Shaping a minibinder for an HTH hxlR-type protein

How can a small helical protein cover a surface where oily and aromatic side chains lie among charged ones? It has to shield nonpolar groups from water without leaving buried charges unpaired. The target posing this problem is an HTH hxlR-type domain-containing protein from Pseudomonadota.

Target sequence: MENKTNDVNMHEEMRRAFNILSGKWKLEIMWLLNQKIYRFGELKKGIPGITQHMLTTKLRELEADGLISRKVYAEVPPRVEYSITAKAKGLEPTMRELTKWWIKHKDTTVINKISVGRPTKQ

Starting binder: SKPERRMLEMLREAMREELEEAEKQVEEEEPGLSPAEREKKVLEIIEENEKMSILLFLYLYYKEKLQ

Backbone model:
């Protein structure tokens, strides 16, 4: 009984781990929070197309998964800030390896994939 | 879409800044490399920079989505 429970629980935990960043907007939120601490309005302005409802929902999901921290400063009026957690920072090596795998399987010329707006010589 | 194009432009600007910093680092540390050698070194810096992993992934994702 405990072995069967552990097996099912392990499969659910692995599925949960793969889905931790699978929701729309989550990577974009994580990208911004990896740069600095944000307030809600700043995050909303920084992600084109996100609604207040969607941002609220995704922030709650990320907080529940331990990837971001929400802090309320007891000031008047209260200030609410969002920041990335050490748990989320620990994902950076994994994201790097995933990106390298993605590049390798999508194109044989990585330079063409990374090239961005070079100044035109005139 | 318009929001996706704006996201790509924001990501493109962030990537340009990181590339410029990597190019500056390579020039300061290894002056005299050929253009091809410099580009390879810059790419290595970008690919190995853990702080850029999400940025690089998002840039490539939106770039392909909007082709």

Every structure here is modeled, and every verdict on binding is a prediction from the modeled interface, not a measurement. Each design is compared with the parent sequence, meaning the best one so far, and its swaps carry forward only where stated.

1. What does I54W, in the binder's third helix, do? Result: It is predicted to boost binding. Ile54 touches the target's Leu27, Met30 and Trp31; tryptophan keeps these and also reaches Asn34, Leu91, Glu92 and Met95. Its broad ring probably bridges these two helical stretches of the target. I54W joins the parent sequence.

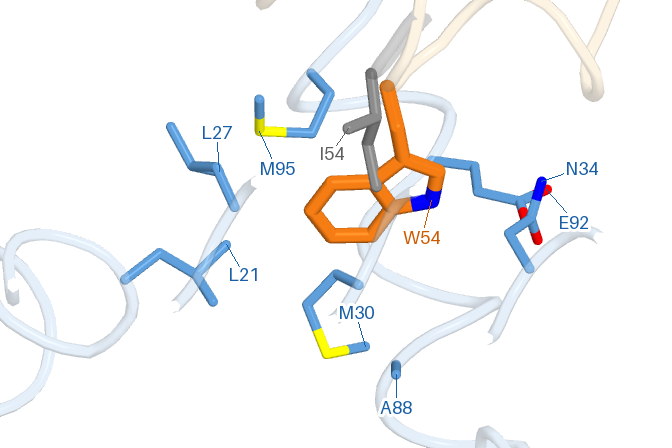
I54W near target Leu27, Met30, Asn34, Glu92 and Met95, with the old side chain gray, the new one orange and target residues blue. Dashes in these pictures mark polar contacts in a single prediction; the discussion ignores those that don't recur across predictions.

2. Does R6K, in the first helix, matter? Result: Predicted binding is about the same, and the parent sequence stays. Either side chain rests against Pro48 in a target loop, which suggests that both long, positive residues serve equally well.

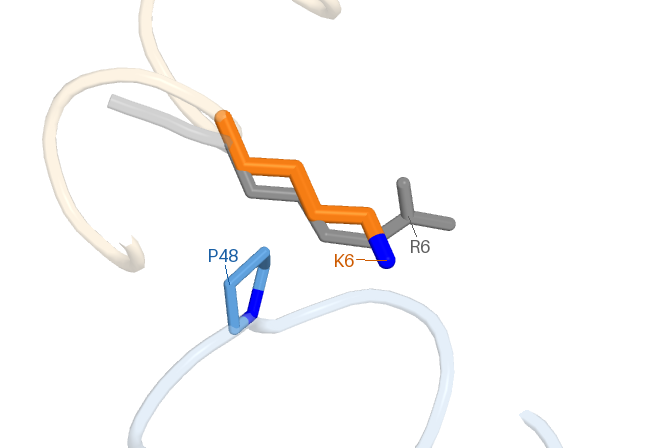
R6K beside target Pro48.

3. How do L11A and W54Y fare together? Result: The pair is predicted to diminish binding greatly. In the parent sequence, Leu11 touches target Trp31 and Trp54 spans the neighboring helices, but this variant cannot be placed reliably. Both swaps remove nonpolar surface, and this design cannot separate their effects.

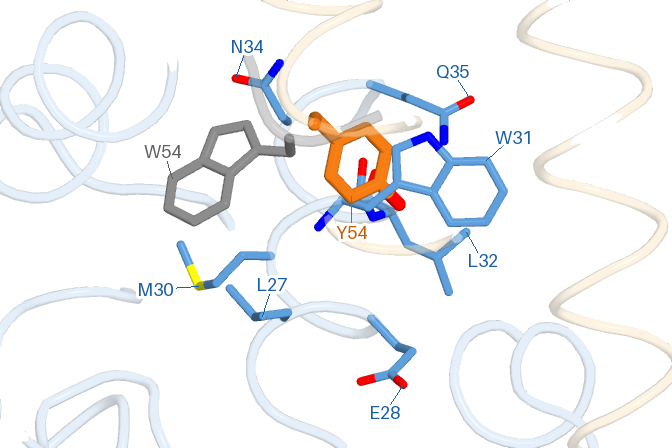
W54Y laid onto the earlier pose, near target Leu27, Met30, Trp31 and Asn34.

4. What about L11A alone? Result: It is predicted to diminish binding. Alanine loses leucine's contact with target Trp31, and although binder Met7 now meets that ring, it gives up target Ile47. The milder loss suggests that W54Y adds to the damage in design 3.

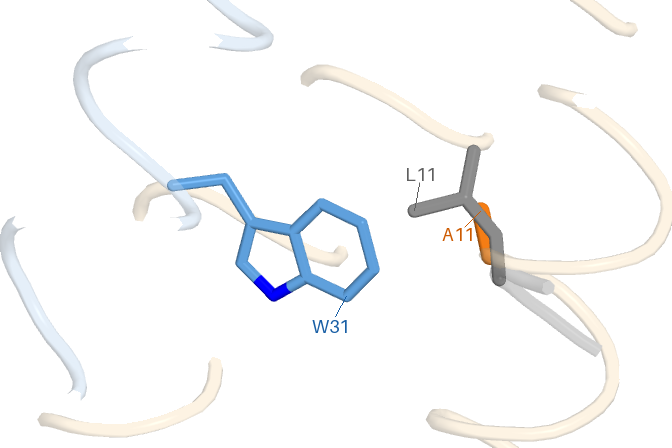
L11A beside target Trp31.

5. What follows from S53Q with L55D in the third helix? Result: A large drop in binding is predicted. Ser53 lies against target Glu92 and Leu55 against target Trp31, whereas the variant has no dependable bound arrangement. A carboxylate against an aromatic face may be costly, but the bulkier glutamine could also contribute.

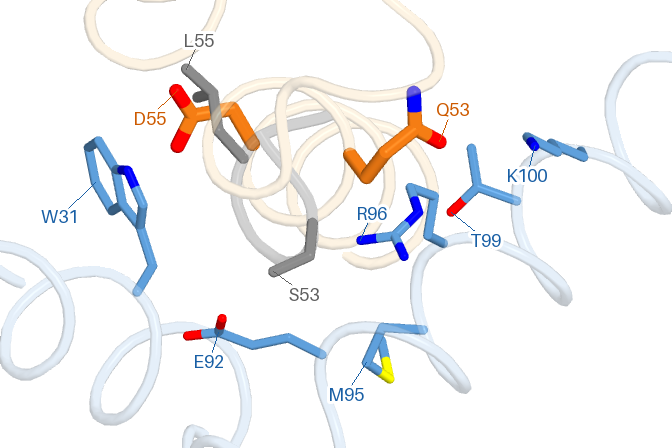
S53Q and L55D laid onto the earlier pose, near target Trp31, Glu92, Met95 and Arg96.

6. How does the binder respond to E48M and L56M? Result: Together they are predicted to diminish binding. Met56 keeps leucine's contact with target Thr99, but Met48, in the second helix, cannot form glutamate's salt bridge to target Lys100. Binder Glu47 takes over that pairing, while binder Trp54 loses target Leu91. Neither swap can be blamed alone.

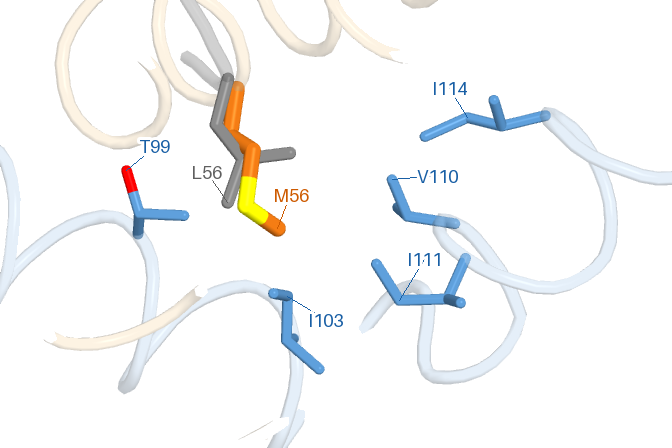
L56M near target Thr99, Ile103 and Ile114.

7. What happens with L11H and F57R? Result: These swaps are predicted to diminish binding sharply. Leu11 covers target Trp31, and Phe57 nestles among the target's Leu27, Met95, Leu98, Thr99 and Trp102. The variant yields no trustworthy complex. Burying arginine's charge in that mostly oily patch is a plausible cause, though histidine may share the responsibility.

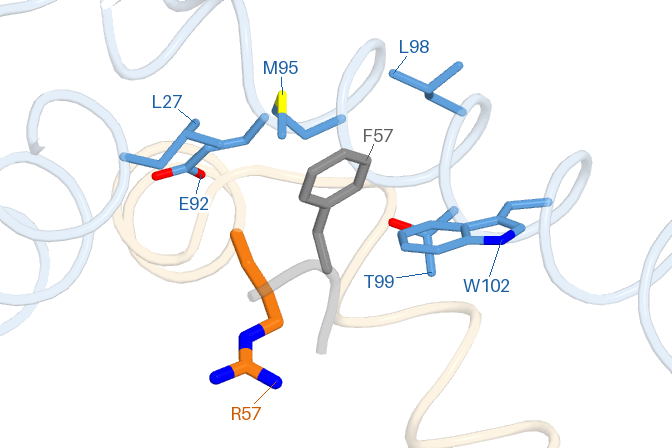
F57R laid onto the earlier pose, among target Leu27, Met95, Leu98, Thr99 and Trp102.

8. Where do L56G and L60I lead? Result: They are predicted to diminish binding. Gly56 only grazes target Thr99, where leucine sits snugly, and Ile60 keeps the target's Trp102 and Ile103 but loses Ile114. A new hydrogen bond from binder Phe57's backbone to Thr99 apparently fails to compensate. Glycine may also loosen the third helix.

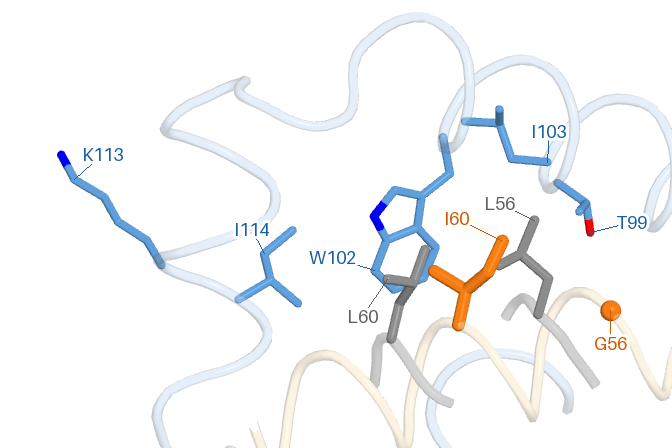
L56G and L60I near target Thr99, Trp102, Ile103 and Ile114.

9. What is the effect of R16L and E39L, in the first and second helices? Result: Predicted binding falls steeply. Position 16 trades target Pro119 for Ile114 and Arg118, while position 39 loses a faint touch on target Asn112. The salt bridge from binder Glu48 to target Lys100 also disappears, so removing these charges may disturb the wider fit.

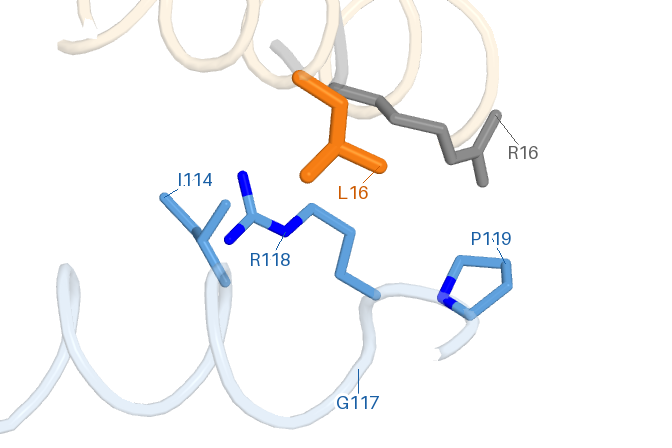
R16L near target Ile114, Arg118 and Pro119.

10. How does Y59D, in the third helix, fare? Result: It is predicted to diminish binding greatly. Tyr59 merely brushes target Ile114, yet with aspartate the binder finds no reliable placement. So light a contact does not explain the loss; the new charge or the missing ring might.

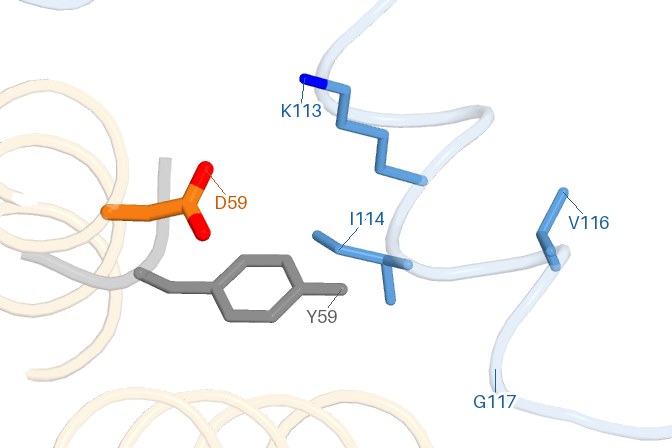
Y59D near target Lys113, Ile114 and Val116.

11. What does W54F do? Result: Binding is predicted to diminish severely. Tryptophan's reach from target Leu27 across to Met95 gives way to an uncertain placement. Since the smaller isoleucine does support a modeled complex, shape probably matters here as well as size, and an aromatic ring alone is not enough.

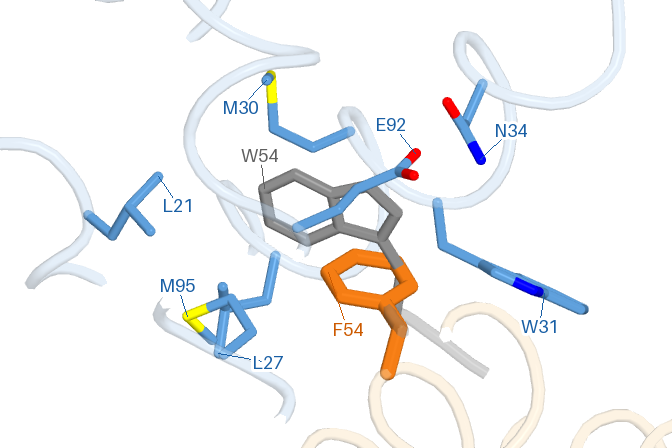
W54F among target Leu27, Met30, Trp31, Glu92 and Met95.

12. And Y59N? Result: This swap is predicted to diminish binding greatly. Asparagine loses the light touch on target Ile114, and binder Arg16 leaves target Pro119. Because neutral asparagine and charged aspartate both fare badly, the missing ring is the likelier cause, perhaps because it supports the binder's own fold.

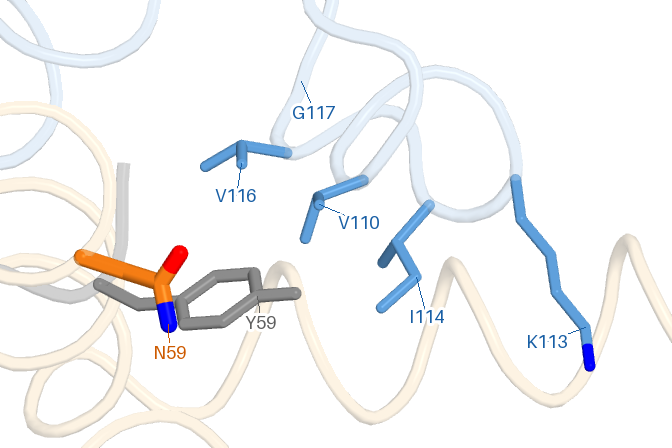
Y59N near target Val110, Ile114 and Val116.

13. What comes of V42F in the second helix? Result: It is predicted to diminish binding. Valine has no lasting target contact, whereas phenylalanine reaches target Arg118, which also pairs with binder Glu39. However, binder Glu48 loses its salt bridge to target Lys100, so the added contacts may come at the expense of fit elsewhere.

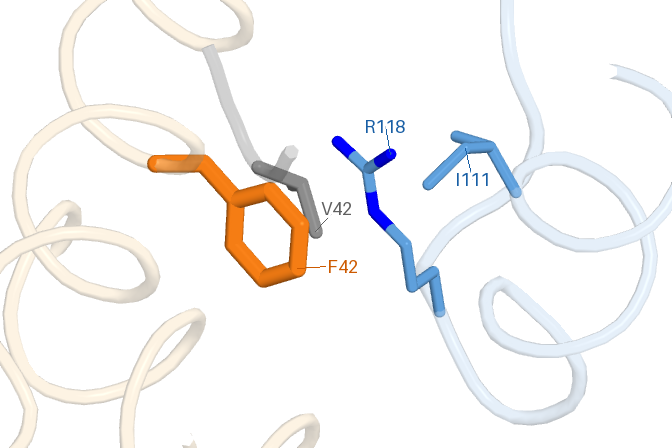
V42F near target Ile111 and Arg118.

14. Does R12L, in the first helix, make a difference? Result: It is predicted to diminish binding sharply. Neither side chain steadily touches the target. Binder Tyr59 gains target Val110, while binder Arg16 and Trp54 lose target Pro119 and Asn34, respectively. These shifts do not readily explain so large an effect.

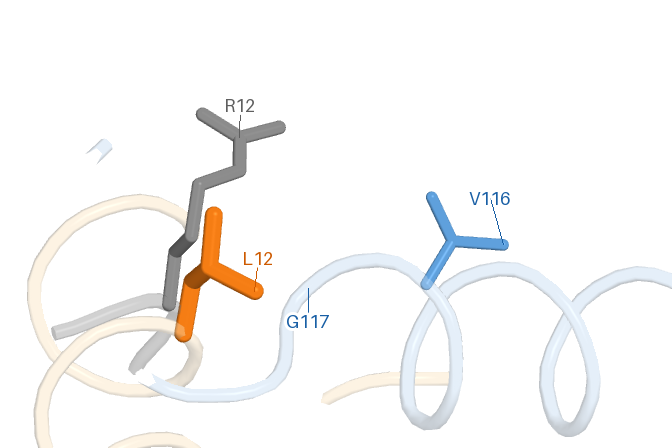
R12L near target Val116 and Gly117.

15. What happens with L55P in the third helix? Result: It is predicted to boost binding. Proline keeps leucine's contact with target Trp31. Elsewhere, binder Lys40 and Leu43 gain target Ile103, and Lys40 hydrogen-bonds to the backbone of target Lys104. Binder Glu50 no longer sits near the like-charged target Glu92, although the bridge from binder Glu48 to target Lys100 is lost. Proline often distorts helices, and here it may reseat the binder so that the second helix fits better. L55P carries forward.

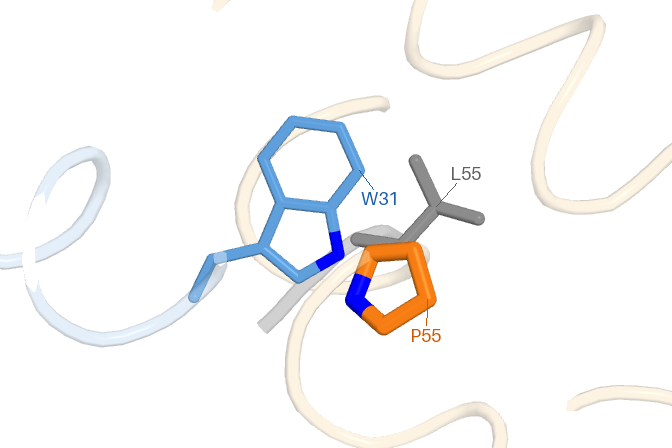
L55P beside target Trp31.

16. How do E44L and E47A, in the second helix, fare? Result: The pair is predicted to boost binding. Glu44 scarcely reaches target Ile103, while leucine lies against both Ile103 and Lys104. Ala47 keeps only target Lys100, giving up glutamate's contacts with Thr99 and Ile103 and its salt bridge and hydrogen bond with Arg96. Binder Glu48 pairs with Lys100 again. Better nonpolar packing and less crowded negative charge may outweigh the losses, though neither swap is tested alone. Both are kept.

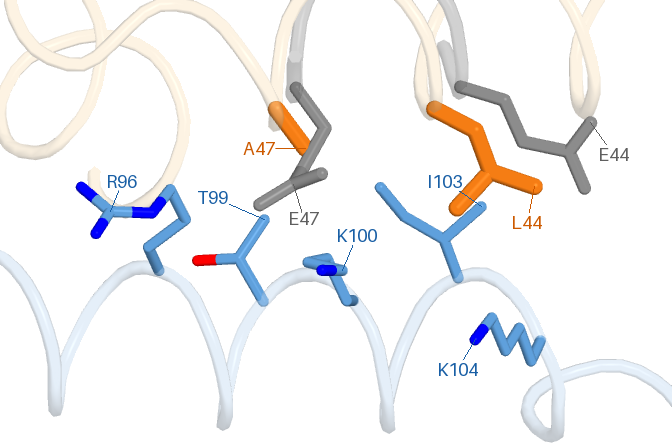
E44L and E47A near target Arg96, Lys100, Ile103 and Lys104.

The best design overall is design 16, which carries E44L, E47A, I54W and L55P. It is predicted to bind far better than the start, and its interface is modeled with confidence.

Final binder: SKPERRMLEMLREAMREELEEAEKQVEEEEPGLSPAEREKKVLLIIAENEKMSWPLFLYLYYKEKLQ

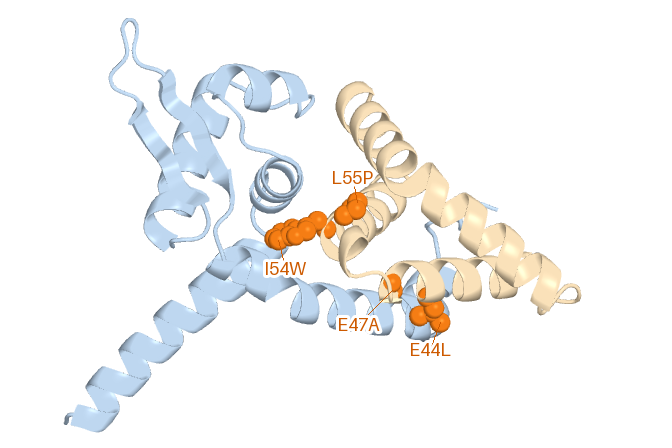
The final complex, with the target pale blue, the binder pale orange and side chains that differ from the start as orange spheres.

What does this target want from a binder? The predictions favor a nonpolar center on the third helix. Tryptophan at 54 spans the target's Leu27, Met30, Trp31 and Met95 and hydrogen-bonds to its Glu92, with binder Phe57 and Leu58 alongside. Binder Leu11 and Pro55 cover target Trp31, while leucines at 56 and 60 meet the target's Thr99, Trp102 and Ile103.

Around this center, the favored design pairs leucine at 44 with alanine at 47. It also makes polar links from binder Glu48 to target Lys100, from binder Lys40 to the backbone of target Lys104, and from binder Tyr62 to target Glu28. Position 6 accepts arginine or lysine.

The predictions disfavor phenylalanine at 54, alanine at 11, and combinations that put charge or glycine into the nonpolar center. They also favor keeping binder Arg12, Val42 and Tyr59, a reminder that a residue with little target contact is not necessarily free to change.